# Mutating a minibinder against a UspA domain

The target was a UspA domain-containing protein from Burkholderiales: MYKVLIAIDGSEHANRAIEAVARLPREPGDLEVVLVNVSNPVYYGDIPAPALQQVDEARRLQQERVLEDAAQLLRANGLTLGARHGTSGPVAAEIVELARETGAHLIAMGTRGMGAVGSLFLGSVALNVVHQSPVPVLLVK

The starting design was a 68-residue minibinder: EIEFNFNQKKAGLVLFIDPDGDVLVSLSDEKGNILSVNIKLEDLTIEVLEELEEEFEKEIEELEKEKQ

Predicted complex (target, then binder):
């Protein structure tokens, strides 16, 4: 079973990463996908604790929505979803750690994410994943 | 098309896919030496991916032996 970890963030580049993995020549059942979304919350230091709980809940709900939309796209493209993970923290480090923990053979991701600015070749997350990854990285334009 | 620069990057295997299904496979070392080939996405089978991963592992092992 060849395992591909796909990092997604709801962007068009992440969707293209799913579609590219779906185009890999394979036999049915040869490939399974691990979906990952990592949120990187930014909190202002003066947020009261009850409001912070509401912000965290909204963040988790949005993360679940992003993962479910990606899972639906995966299934529509004939891919097998083996697991999905929503985590928080340093985005590239979390992606690489999950690839290690799940035994993924390949990390797939878009070259730019929702926060990308300008027409640079690679976003900072993609560069950091390439730098840290113990496995090949598939970057999708 | 567009050349990526991975200055000061450790050895890595990166595949870049564009919307037309062209794939640039790039292997680089810590010194910035780059080996690249172009293939089509329809030729990027799981067997090819496993072969590329094996070559990557061999390069890492050889680099580690030289540092010992």
């Amino acid at each position: 079973m060849y395992k591909v970890l796909i990092a997604i963030d709801g962007s068009e580049h992440a969707n293209r990463a799913i579609e590219a993995v779906a185009r890999l020549p394979r036999e049915p059942g040869d490939l399974e996908v691990v979906l990952v979304n990592v949120s990187n919350p930014v909190y202002y230091g003066d947020i009261p604790a009850p409001a912070l709980q509401q912000v965290d809940e909204a963040r988790r709900l949005q993360q679940e929505r992003v993962l479910e939309d990606a899972a639906q796209l995966l299934r529509a493209n004939g891919l097998t979803l083996g697991a999905r993970h929503g985590t928080s923290g340093p985005v590239a480090a979390e992606i690489v750690e999950l690839a290690r923990e799940t035994g993924a053979h390949l990390i797939a991701m878009g070259t730019r994410g929702m926060g990308a600015v300008g027409s640079l070749f690679l976003g900072s997350v993609a560069l950091n994943v390439v730098h840290q990854s113990p496995v090949p990285v598939l970057l999708v334009k | 098309e567009i050349e990526f620069n991975f200055n000061q990057k450790k050895a890595g295997l990166v595949l870049f896919i564009d919307p037309d299904g062209d794939v640039l496979v790039s292997l680089s070392d810590e010194k910035g030496n780059i080996l690249s080939v172009n293939i089509k996405l329809e030729d990027l089978t799981i067997e090819v991916l496993e072969e590329l991963e094996e070559e990557f592992e061999k390069e890492i092992e050889e680099l580690e032996k030289e540092k010992q």

The site centered on the target strand V137–V140, which paired with the binder's first strand through backbone hydrogen bonds. The binder's first helix lay against target L122, V130 and H131, while a loop and its second helix reached target Y2, R23–P25 and P136. All structures and binding changes described here came from computation, not experiment.

## Variant 1: F6M and E42Q

Binder F6, in the first helix, rested on target V130, and loop residue E42 grazed target P25. The variant ranked higher and became the current lead. M6 and Q42 kept those contacts, while binder L41 gained target L24 and binder I46 lost target L31. Flexible methionine may have eased packing, although neither mutation was tested alone.

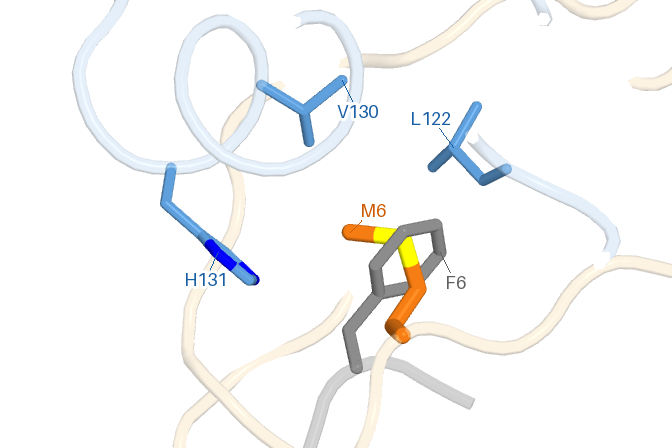
F6M, old side chain gray and new orange, beside target L122, V130 and H131 in blue. Throughout, dashed lines are the polar contacts of just the one model drawn; the text counts only contacts that most of the models share.

## Variant 2: A11I and V14I

In the binder's first strand, A11 skimmed target V130 and H131, and V14 packed against target V130 and L139. Predicted affinity was far lower, and no reliable pose emerged. The larger isoleucines may have crowded the strand pairing.

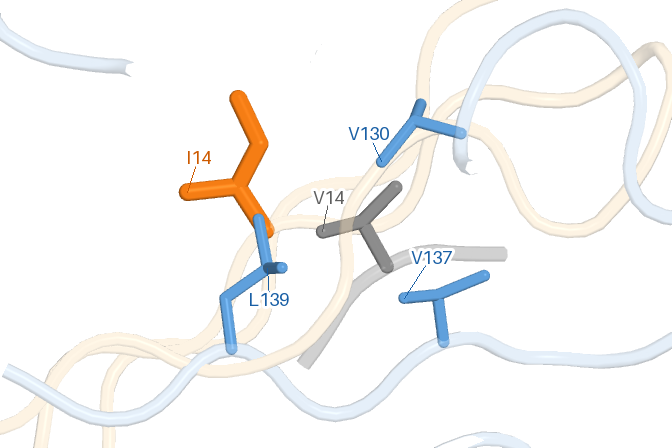
V14I overlaid on the earlier pose, with target V130, V137 and L139.

## Variant 3: L15F, I17V and L41W

Binder strand residues L15 and I17 shared target L138, with I17 also reaching target A20 and V140. Loop residue L41 touched target R23 and L24. The calculation strongly disfavored the variant and could not place it confidently. Two bulky aromatic groups were perhaps more than this surface could accommodate.

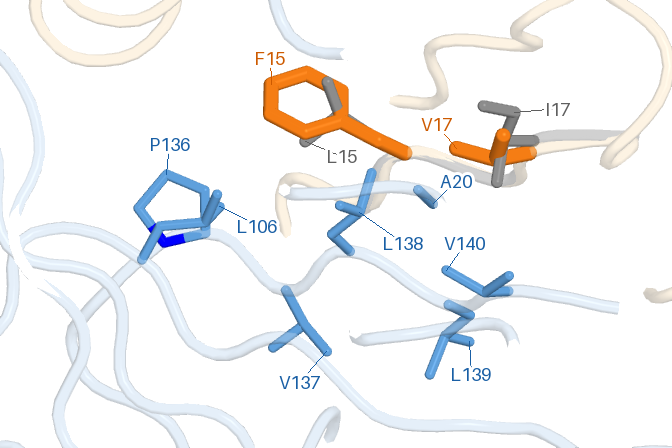
I17V and L15F near target A20, L138 and V140.

## Variant 4: L13E, L15I and L44K

Binder L13 and L15 hydrogen-bonded to the target strand and covered target P136 and L138, respectively; loop residue L44 met target L24. The mutations were predicted to diminish binding greatly, leaving the pose uncertain. Charged groups are costly to bury against nonpolar partners, a plausible cause, though isoleucine's different branching could also have mattered.

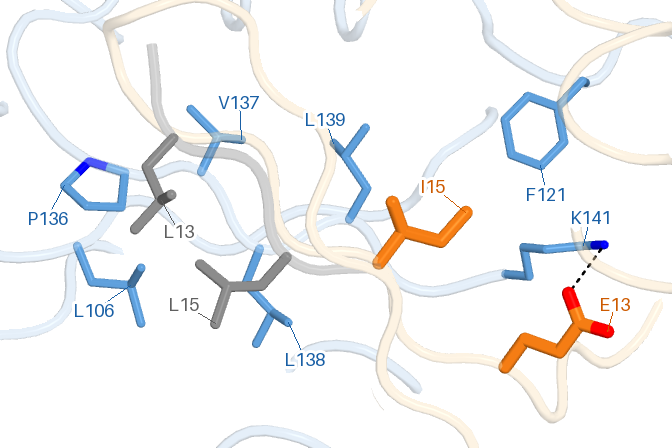
L15I and L13E alongside target P136 through L139.

## Variant 5: E3D and L44Q

Binder E3, in the first helix, had no steady target partner, whereas L44 leaned on target L24. This pair ranked far lower and gave no dependable pose. Polar glutamine in place of a leucine-to-leucine contact seemed the likelier cause.

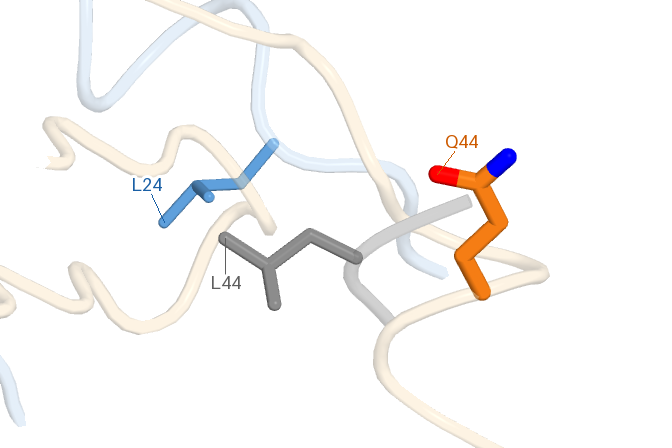
L44Q superimposed on the earlier pose, beside target L24.

## Variant 6: F16M and L49F

The binder's strand residue F16 lay on target L139, and L49, in the second helix, brushed target Y2. Predicted affinity fell sharply, and the binder's placement was unresolved. Removing a broad ring from the strand, or forcing one into the helix, may have disturbed packing.

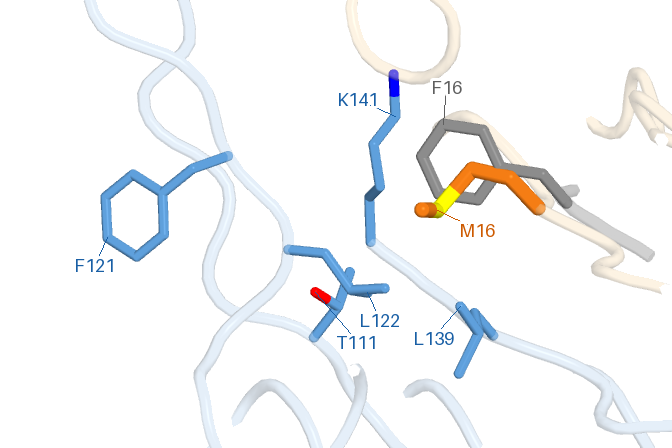
F16M among target T111, L139 and K141.

## Variant 7: L13M, I17V and P19E

Binder L13 covered target P136, I17 touched target A20, L138 and V140, and loop residue P19 grazed target R23. The calculation favored this combination, which became the current lead. M13 and E19 preserved the earlier contacts. V17 gave up target A20 but added a backbone hydrogen bond to target K141. A smaller hydrophobic side chain may have let the strands pair further, though the three mutations could not be separated.

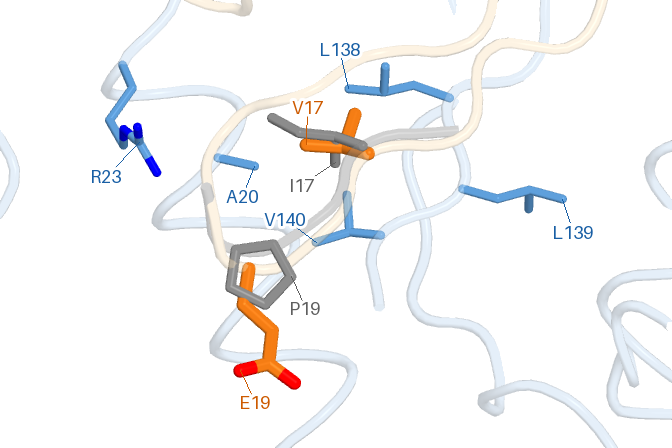
I17V and P19E with target A20, R23, L138 and V140.

## Variant 8: D20Y and E53Q

Binder loop residue D20 lightly touched target R23, and E53, in the second helix, rested on target P136. The pair was predicted to boost binding and was carried forward. Y20 had no steady target contact, while Q53 kept target P136 and added H105. Binder L49 gained target L24, and binder F56 gained target P134 and V135. Removing negative charge may have let the second helix settle closer to this largely nonpolar surface.

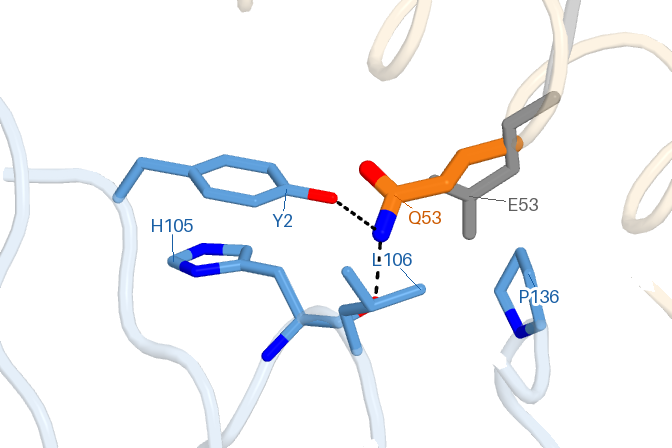
E53Q near target H105 and P136.

## Variant 9: F16Y and T45S

In the current lead, F16 contacted target T111, L139 and K141, and loop residue T45 sat on target P25. The variant ranked much lower, with no trustworthy pose. Burying tyrosine's hydroxyl or losing threonine's methyl group could each have been responsible.

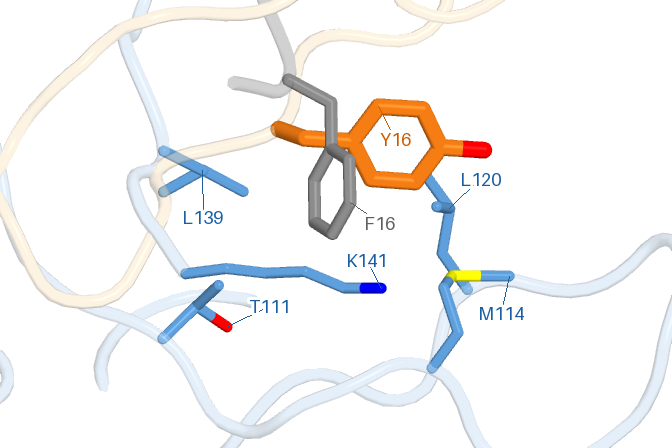
F16Y laid onto the earlier pose, with target T111, L139 and K141.

## Variant 10: Q8E and T45S

Binder Q8, in the first helix, lacked a steady target contact; T45 packed against target P25. These mutations were predicted to destabilize the complex severely, and no clear pose was found. A second setback involving T45S suggested that threonine's methyl group mattered against the proline ring, although the added charge remained a possible cause.

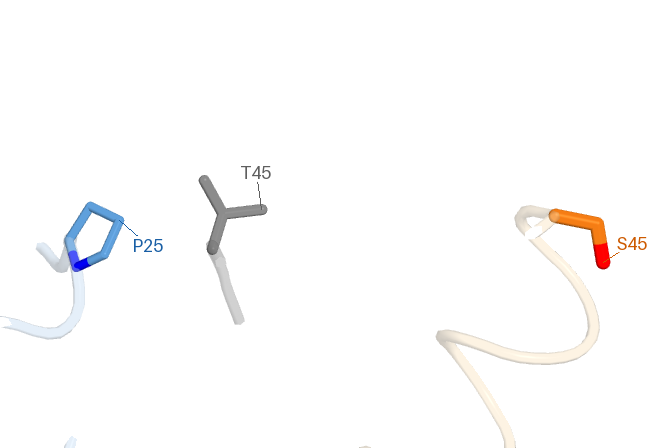
T45S overlaid on the earlier pose, beside target P25.

## Variant 11: Q8E, K9F and T45S

The same two mutations were joined by one at binder K9, a first-helix residue touching target Q132. Predicted affinity was far lower than for the current lead. F9 reached target V130 and E8 had no steady partner, but S45 lost target P25 and binder F56 lost target P134–P136. The new aromatic contact apparently could not offset those losses.

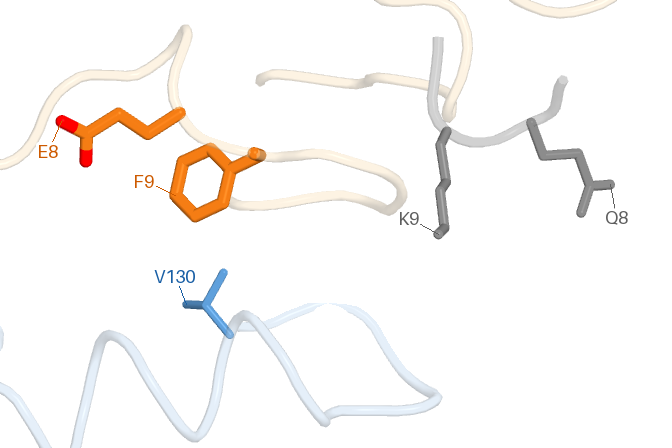
K9F and Q8E near target V130, with the old binder laid onto the new pose.

## Variant 12: Q8R, K9F and V17E

Binder Q8 had no lasting contact, K9 met target Q132, and V17 packed against target L138 and V140. The variant was heavily disfavored by the calculation. E17 kept the backbone bonds and formed a salt bridge with target R23, but lost target L138. Neither R8 nor F9 engaged the target, the pose shifted, and binder F56 left target P134–P136. The salt bridge seemed a poor trade for nonpolar packing.

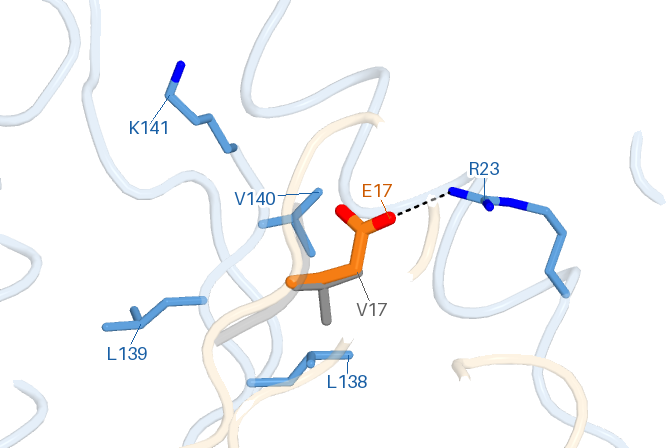
V17E with target R23, L138 and V140.

## Variant 13: M13G, L44F and F56M

Binder M13 covered target P136, L44 met target L24, and second-helix F56 spanned target P134–P136. The mutations were predicted to diminish binding greatly, and the arrangement of the complex became uncertain. Glycine, which lacks a side chain and suits strands poorly, was one likely cause, though both other mutations reshaped contacts too.

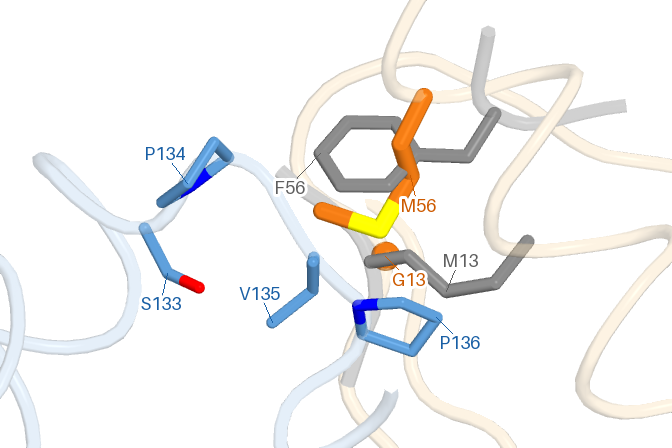
F56M and M13G beside target S133 through P136.

## Variant 14: L15Y, D43E and L49I

Binder L15 lay on target L138, loop residue D43 skimmed target P25, and L49 touched target Y2 and L24. The variant ranked far lower and could not be positioned reliably. Tyrosine may have been too large for the middle of the paired strand.

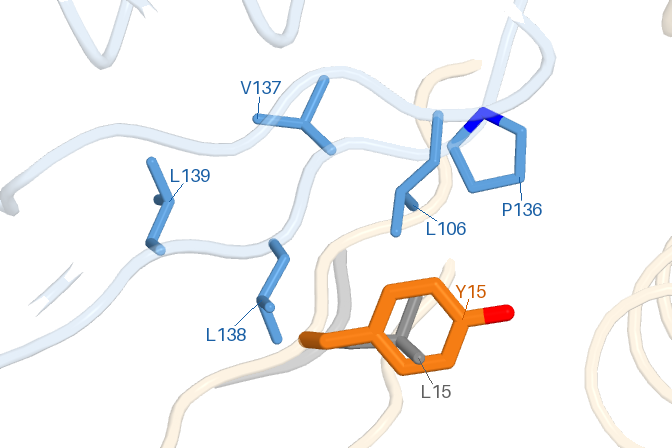
L15Y near target L106, L138 and L139.

## Variant 15: L15Y, L44I and F56K

Binder L15, L44 and F56 packed against target L138, L24 and P134–P136, respectively. Predicted affinity dropped steeply, with no convincing pose. Every replacement of L15 had accompanied a large loss, suggesting a need for leucine's shape, although charged lysine at position 56 was also suspect.

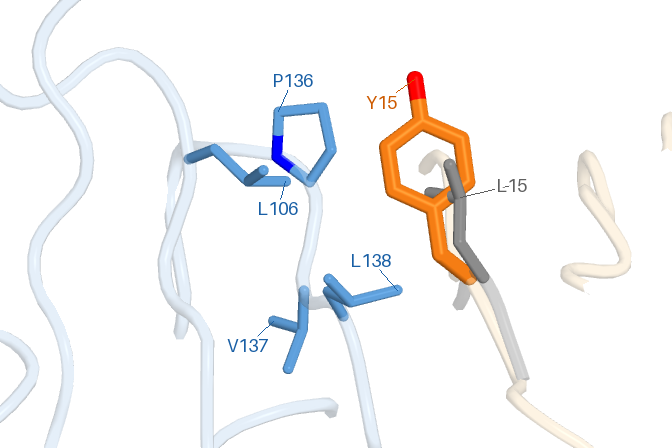
L15Y with target L106, P136 and L138.

## Variant 16: A11D and D29S

Neither A11 nor D29, in the binder's first and second strands, steadily touched the target in the current lead. The variant ranked lower. D11 and S29 made no steady contact either, yet the pose shifted: binder L49 lost target L24, and binder F56 lost target P134 and V135. Contacts at the mutated positions did not explain this.

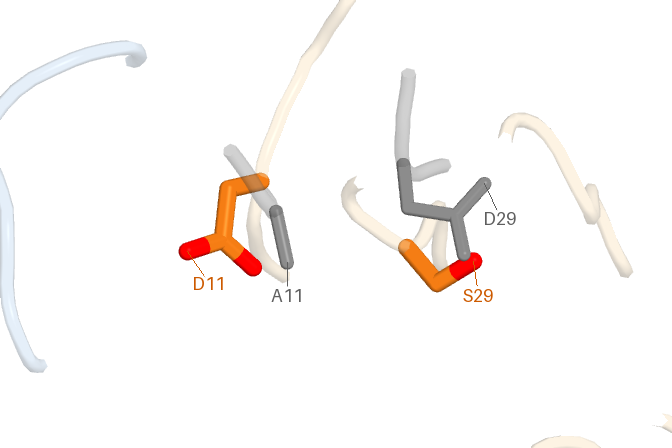
A11D and D29S, with no target residue close enough to draw.

## The final design and what the target wants

Variant 8 was the best design, ranking far above the start with a confidently predicted interface. It carried F6M, L13M, I17V, P19E, D20Y, E42Q and E53Q.

Final sequence: EIEFNMNQKKAGMVLFVDEYGDVLVSLSDEKGNILSVNIKLQDLTIEVLEELQEEFEKEIEELEKEKQ

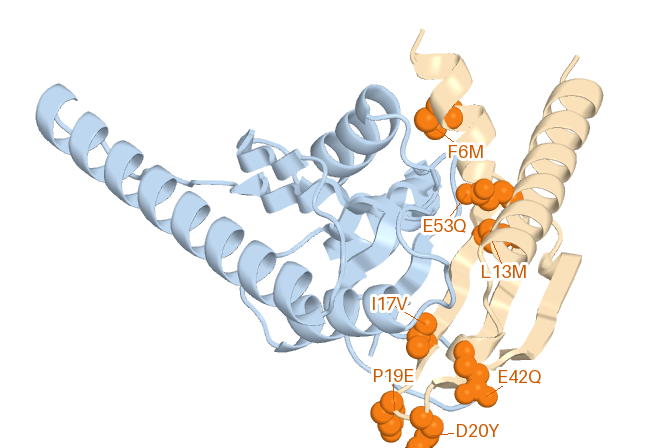
The final complex, target pale blue and binder pale orange, with side chains changed from the start as orange spheres.

The predictions favored a binder strand whose backbone paired with target V137, L139 and K141, supported by closely fitted hydrophobic side chains: methionine or leucine at 13, valine at 14, leucine at 15, phenylalanine at 16, and valine or isoleucine at 17.

Beside that strand, they favored binder L41, L44 and T45 against target A20 and R23–P25. In the second helix, aliphatic I46 and L49 joined E50 around target Y2, neutral Q53 met target H105 and P136, and aromatic F56 covered target P134–P136.

The calculation disfavored variants that enlarged binder positions 14 or 15, put charge at 13, 17, 44 or 56, or replaced F16, L44 or T45 even conservatively. Because mutations always came in groups, these preferences for individual positions remain inferences.